Researcher: The target is a thioredoxin-like fold domain-containing protein from Latilactobacillus: MDISIIKSDQVTTEGGIVIGHPEAPVTFVEFLNLACPYCRKWFLKSEEQLTKAVEAGQVRRIIKPYNKDKDDLLIGNLAHTYLPFDQPAIALNAIHFLYTHQKTWRPDLSDSEFDKYMQANLKLSPLDNTVQLAAIVDEAQAANIKFVPTIIAGEHIFDESITPEELDMILQAQ

The starting minibinder is: SKKALRKKFRARLYYLEDQLEALYKKEKDPKIKRFIDKRLSSVIDFEWEITSPEEAIKFYKESLKIIEKVKQ

Co-folded model of the target and the binder:
Amino acid sequence: MDISIIKSDQVTTEGGIVIGHPEAPVTFVEFLNLACPYCRKWFLKSEEQLTKAVEAGQVRRIIKPYNKDKDDLLIGNLAHTYLPFDQPAIALNAIHFLYTHQKTWRPDLSDSEFDKYMQANLKLSPLDNTVQLAAIVDEAQAANIKFVPTIIAGEHIFDESITPEELDMILQAQ
Amino acid sequence: SKKALRKKFRARLYYLEDQLEALYKKEKDPKIKRFIDKRLSSVIDFEWEITSPEEAIKFYKESLKIIEKVKQ
């Protein structure tokens, strides 16, 4: 990923799904799409390290579901409408479930089949979060973030290719 | 079409991903773990870039051989 074009000063800690203590010394802003297999790789690969860091008060995660105008990601844009931004625990559980089972719902489900899937597995229905999702798109565009996943942690900008050792170094930096 | 090819080979590509993810989780050697991670990315890339049935069959068989070597 070419990070030289990203305007990290346009990335904010406002909006998104907020997990962890607001006073944590490290903040991760994570631009993700639920239908993206690379985002799934990042989310599941980093889960153990980030869960421990959140529980220790070391990191605050701000997950920003990023609607993308790309055919293979449109079902992910639909999935974002089911996330309750004001209920982070429910939202995080839904994100975890959807990434874990991405291969089931991503390839072939119609919108109505996806709605039944969300009801059956998560008891979620579409929410009125269009304003929150549109704001994330506007922020990502202003920051020139073109790809998902893109993670901003202070001066560090990275994607799913980060190693566990590199991630530990960022989590421990002060 | 790319969509039809993805559907035809989906089960095989998902099997490769599941095997590589399981190997990644249990691998403790950082160099082998990084190798598995890069192979997983190659399988993901191939799904998006598949162009022929012949290439898909070749990729699948080669990937199975790599997975068996890592299991040793």

How does it sit?

Modeller: Nothing here has been made or tested; structures and binding effects are predictions. Two binder helices meet a largely helical patch. The first reaches target Arg40, Asp72, Lys103 and Pro107; the second covers target Pro37, Tyr38 and Lys41.

Researcher: Binder Asp37 forms salt bridges with target Lys41 and Lys45. Does Asp37Gln improve affinity?

Modeller: No, predicted affinity drops sharply. No reliable pose emerges, probably because neutral glutamine cannot balance those lysines.

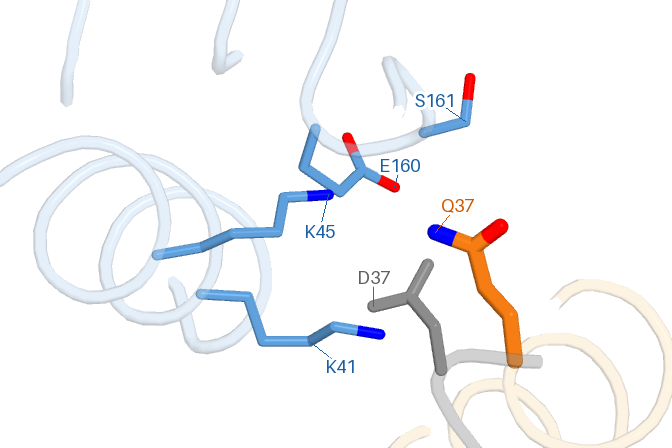
Asp37Gln, old side chain gray and new orange, with target Lys41 and Lys45 in blue. In every panel, a dashed line is a polar contact in that particular model; the description keeps to bonds found in a majority of the models.

Researcher: Binder Arg10 rests on target Pro107 and pairs with Asp108. Is Arg10Ser a gain, a loss or neutral?

Modeller: Neutral, as predicted. Serine makes no lasting contact, suggesting those interactions are dispensable. The start remains the running best.

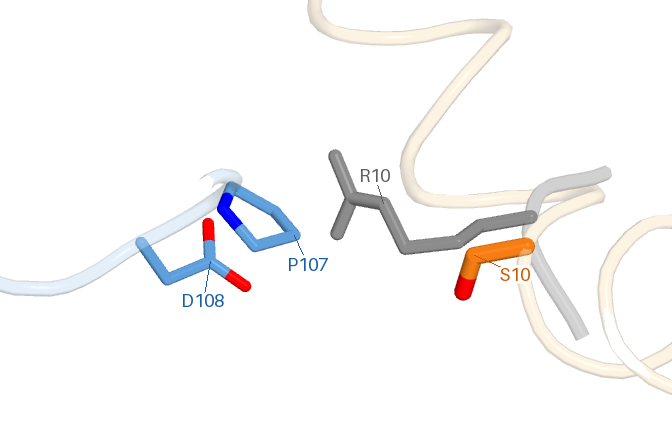
Arg10Ser with target Pro107 and Asp108.

Researcher: Binder Glu21 pairs with target Arg40, and binder Ser41 hydrogen-bonds to target Lys41. Tag Glu21Asp with Ser41Ala: better, worse or tie.

Modeller: Far worse in the prediction. The salt bridge disappears, and alanine only grazes the lysine. Aspartate may be too short, though neither replacement is isolated.

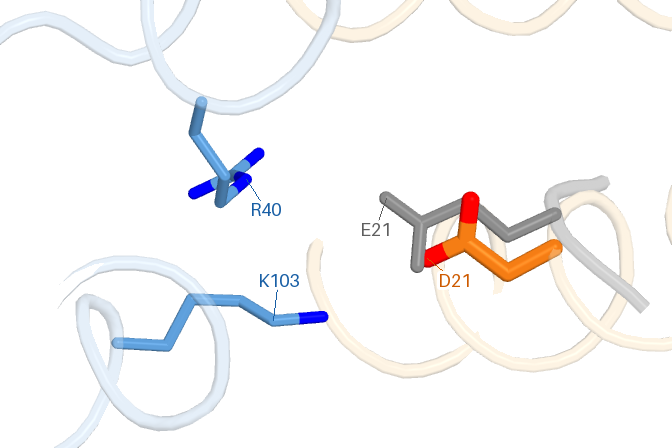
Glu21Asp with target Arg40 and Lys103.

Researcher: Binder Arg6 pairs with target Asp72. Is Arg6His a gain or a loss?

Modeller: Seemingly a loss in predicted binding. Histidine, shorter and mostly neutral, loses contact, probably leaving that acid without a charged partner.

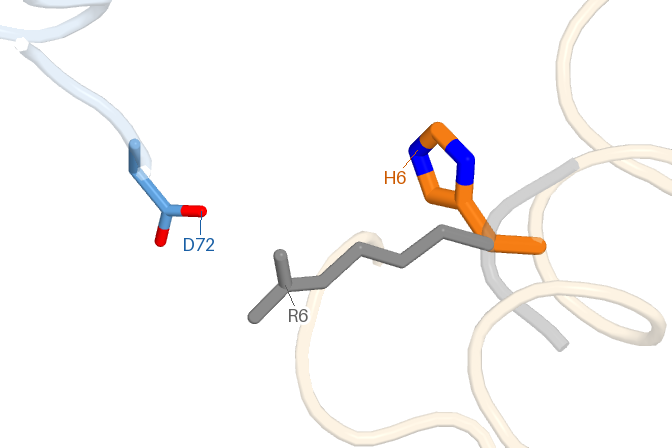
Arg6His with target Asp72.

Researcher: Binder Asp37 holds the target lysines, and binder Asp45 hydrogen-bonds to target Tyr38. Does Asp37Ala with Asp45Gly improve affinity?

Modeller: No, computed affinity falls steeply, with no dependable pose. Losing Asp37's charge could suffice, so the effect of Asp45Gly is unclear.

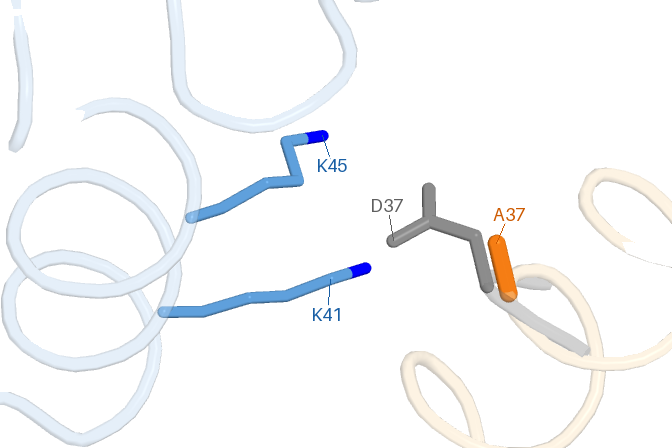
Asp37Ala laid onto the earlier design's pose, with target Lys41 and Lys45.

Researcher: Binder Ser41 bonds to target Lys41, while binder Ile44 lies against target Pro37 and Tyr38. Label Ser41Leu with Ile44Leu: gain, loss or neutral.

Modeller: A predicted loss. Leu44 keeps those partners and Leu41 meets target Tyr38, Lys41 and Glu160, but binder Asp37 loses its backbone hydrogen bond to target Lys41. Bulk at position 41 may shift the helix, though either replacement could be responsible.

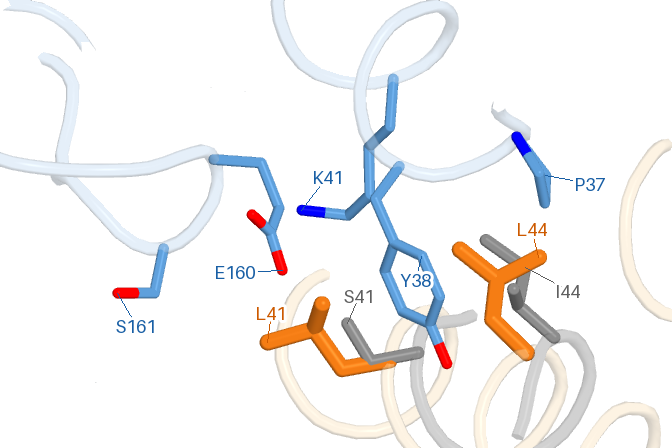
Ile44Leu and Ser41Leu with target Pro37, Tyr38, Lys41 and Glu160.

Researcher: Binder Arg6 pairs with target Asp72, and binder Tyr14 covers target Lys103 and Pro107. Is Arg6Met with Tyr14Trp better, worse or a tie?

Modeller: A computed tie, so neither is kept. Tryptophan preserves the packing, while methionine loses contact. Binder Lys2 picks up target Asp72, which may compensate.

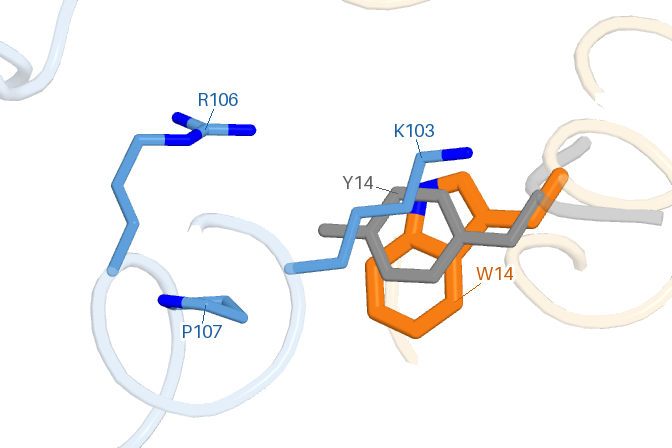
Tyr14Trp with target Lys103, Arg106 and Pro107.

Researcher: Binder Lys7 has no persistent target contact. Is Lys7Tyr a gain or a loss?

Modeller: Seemingly a large loss, as modelled. Tyrosine finds no stable partner either, so the contacts don't explain it.

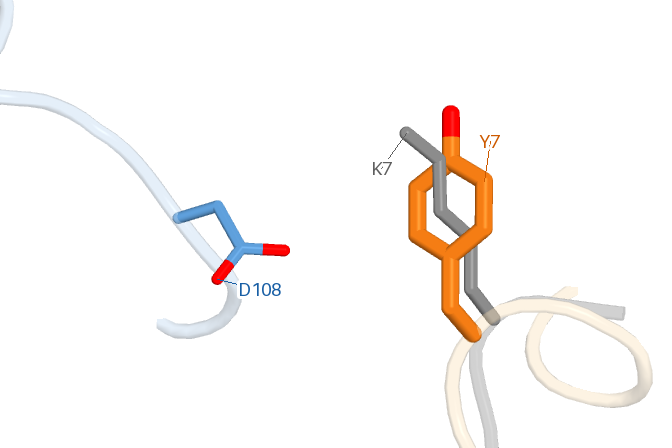
Lys7Tyr with target Asp108.

Researcher: Does Tyr14Leu, replacing the ring against target Lys103 and Pro107, improve affinity?

Modeller: No, expected affinity drops. Leucine keeps the lysine but misses the proline; a broad aromatic ring probably covers this surface better.

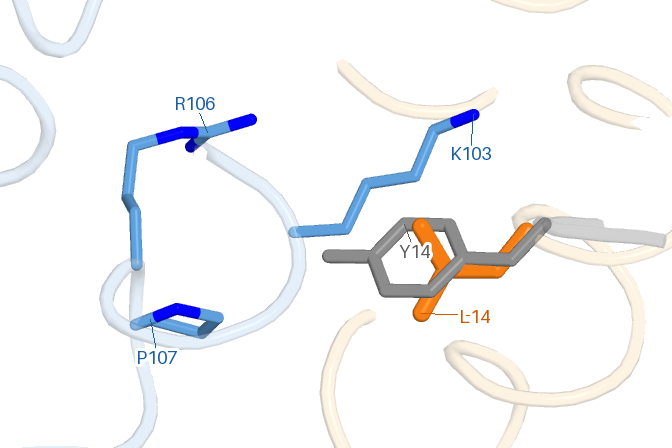
Tyr14Leu with target Lys103, Arg106 and Pro107.

Researcher: Ser41Gly replaces the serine bonded to target Lys41. Gain, loss or neutral?

Modeller: A predicted gain, making this the running best. Glycine only brushes the lysine, and binder Trp48 now reaches target Lys70. Although glycine usually destabilizes helices, removing the side chain may let this one settle closer.

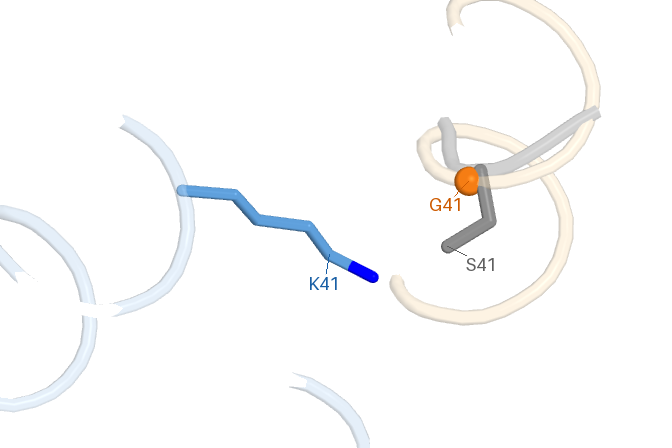
Ser41Gly with target Lys41.

Researcher: In that design, binder Ile44 nestles against target Pro37, Tyr38 and Lys41. Tag Ile44Trp: better, worse or tie.

Modeller: Far worse, by prediction. No convincing pose remains, suggesting tryptophan is too large for the space.

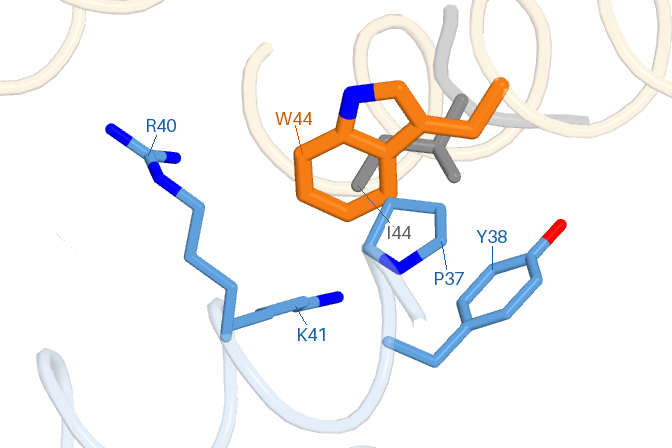
Ile44Trp with target Pro37, Tyr38 and Lys41.

Researcher: Binder Tyr14 now leans on target Lys103. Is Tyr14Met a gain or a loss?

Modeller: Seemingly a loss in computed binding. Methionine still touches that lysine, but binder Asp18 loses its salt bridge to it as nearby contacts rearrange. The ring may help organize this patch.

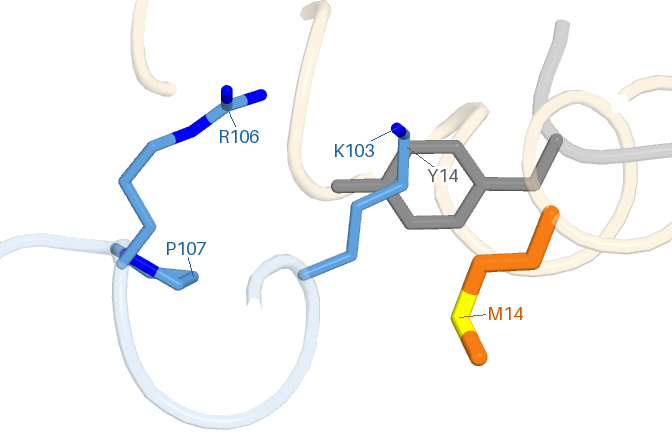
Tyr14Met with target Lys103, Arg106 and Pro107.

Researcher: Binder Arg34 skims target Thr163 and Glu165; binder Trp48 contacts target Pro37, Lys70 and Asp72. Does Arg34Leu with Trp48Tyr improve affinity?

Modeller: Yes, predicted affinity improves, and both join the running best. Leucine hardly contacts the target, while tyrosine keeps target Pro37 and hydrogen-bonds to Arg106. That bond is a plausible cause, but the replacements cannot be separated.

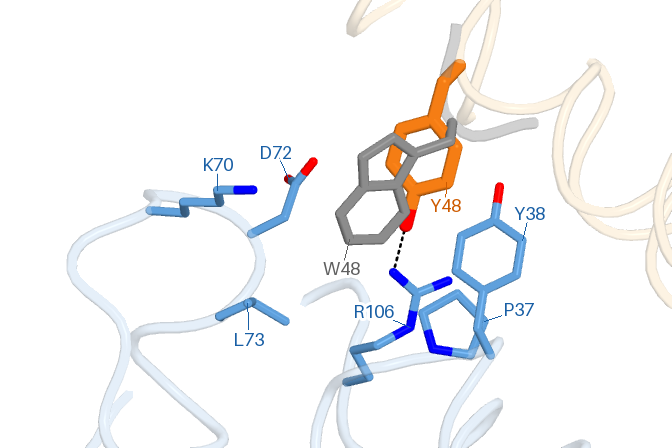
Trp48Tyr with target Pro37, Lys70, Asp72 and Arg106.

Researcher: Binder Glu17 lies against target Lys103 and forms a salt bridge with it. Label Glu17Met: gain, loss or neutral.

Modeller: A modelled gain, carried into the running best. Methionine only grazes target Arg40, but binder Lys3 and Arg10 now pair with target Asp71 and Asp72 respectively, and Arg10 leaves target Asp108. The benefit may come indirectly from the first helix resettling.

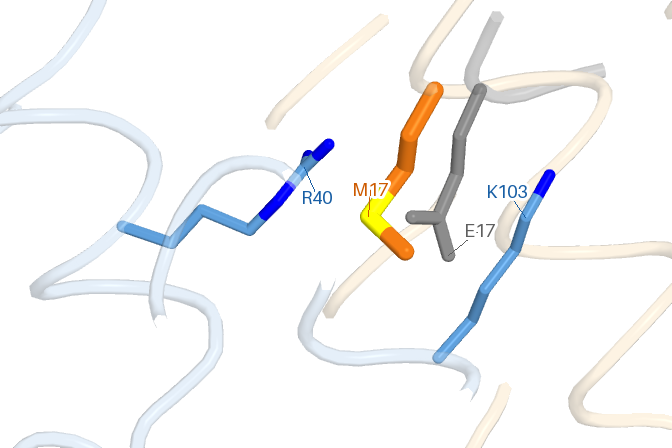
Glu17Met with target Arg40 and Lys103.

Researcher: Binder Ile44 still sits against target Pro37, Tyr38 and Lys41. Is Ile44Tyr better, worse or a tie?

Modeller: Predicted to be far worse, without a trustworthy pose. Like tryptophan, tyrosine probably overfills the site.

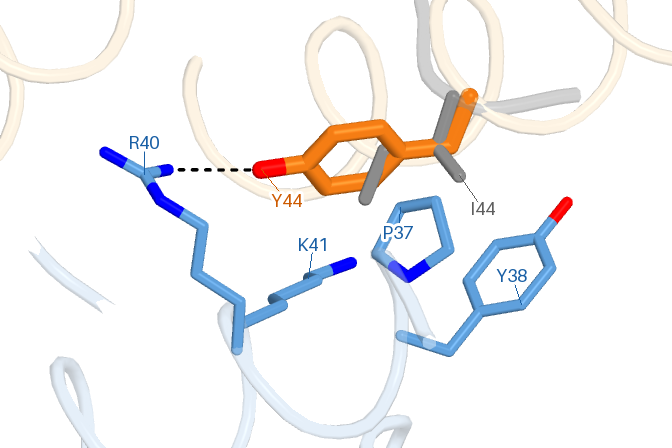
Ile44Tyr with target Pro37, Tyr38 and Lys41.

Researcher: Binder Arg10 pairs with target Asp72 and touches the target's like-charged Arg106; binder Ile44 sits as before. Is Arg10His with Ile44Pro a gain or a loss?

Modeller: Seemingly a large loss in predicted binding, with no settled pose. Proline likely disrupts the helix, though histidine may contribute.

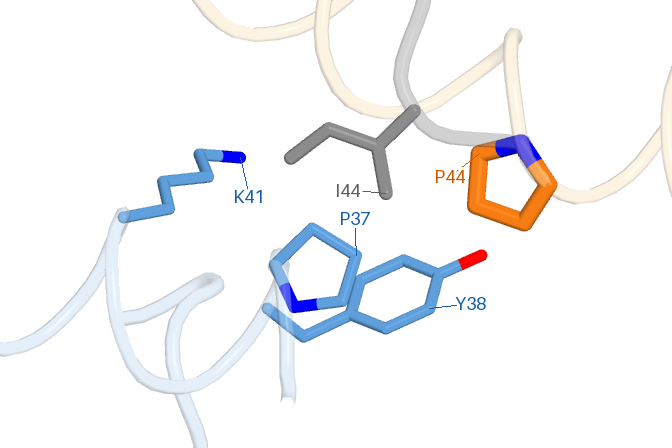
Ile44Pro laid onto the earlier design's pose, with target Pro37, Tyr38 and Lys41.

Researcher: Binder Asp18 bridges target Arg40 and Lys103. Does Asp18Tyr improve affinity?

Modeller: No, computed affinity is about steady, and aspartate stays. Tyrosine only brushes target Arg40, Thr100 and Lys103, so those salt bridges may add little net strength.

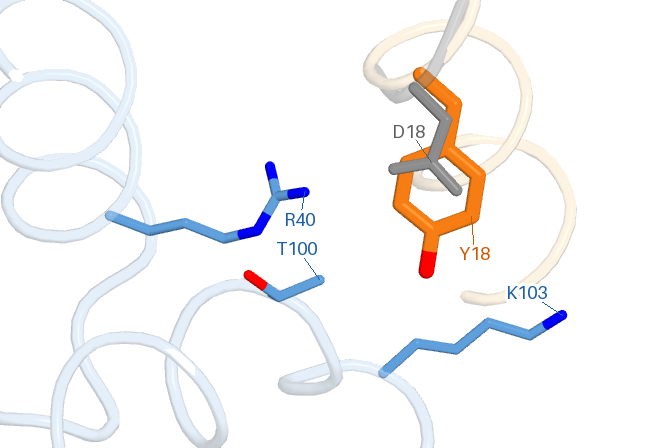
Asp18Tyr with target Arg40, Thr100 and Lys103.

Researcher: Which design is best overall?

Modeller: The one carrying Glu17Met, Arg34Leu, Ser41Gly and Trp48Tyr, predicted to be far better than the start, with a confidently modelled interface: SKKALRKKFRARLYYLMDQLEALYKKEKDPKIKLFIDKRLGSVIDFEYEITSPEEAIKFYKESLKIIEKVKQ

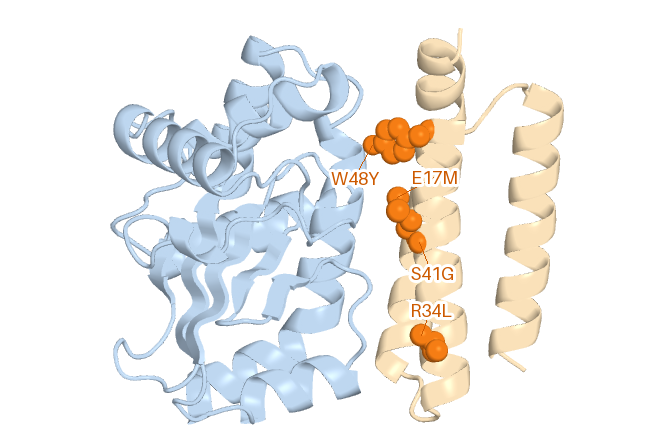
The final complex, target pale blue and binder pale orange, with side chains that differ from the start as orange spheres.

Researcher: What does this target want from a binder?

Modeller: The predictions favor acids facing its basic helix: binder Asp37 for target Lys41 and Lys45, and probably binder Glu21 for target Arg40. They favor isoleucine at binder position 44, against target Pro37 and Tyr38, with glycine a turn away at 41.

Binder position 14 appears to need an aromatic ring; its tyrosine ends up covering target Arg40 and Lys103 and hydrogen-bonding to target Gln102 and Arg106. Methionine is favored over glutamate at binder position 17, and target Asp72 seems to want a positive partner. Binder Tyr48, favored together with Leu34, finishes hydrogen-bonded to target Asp72 and Arg106.

On the binder, the predictions argue against neutralizing position 37, putting large rings or proline at 44, using leucine or methionine at 14, or placing tyrosine at 7.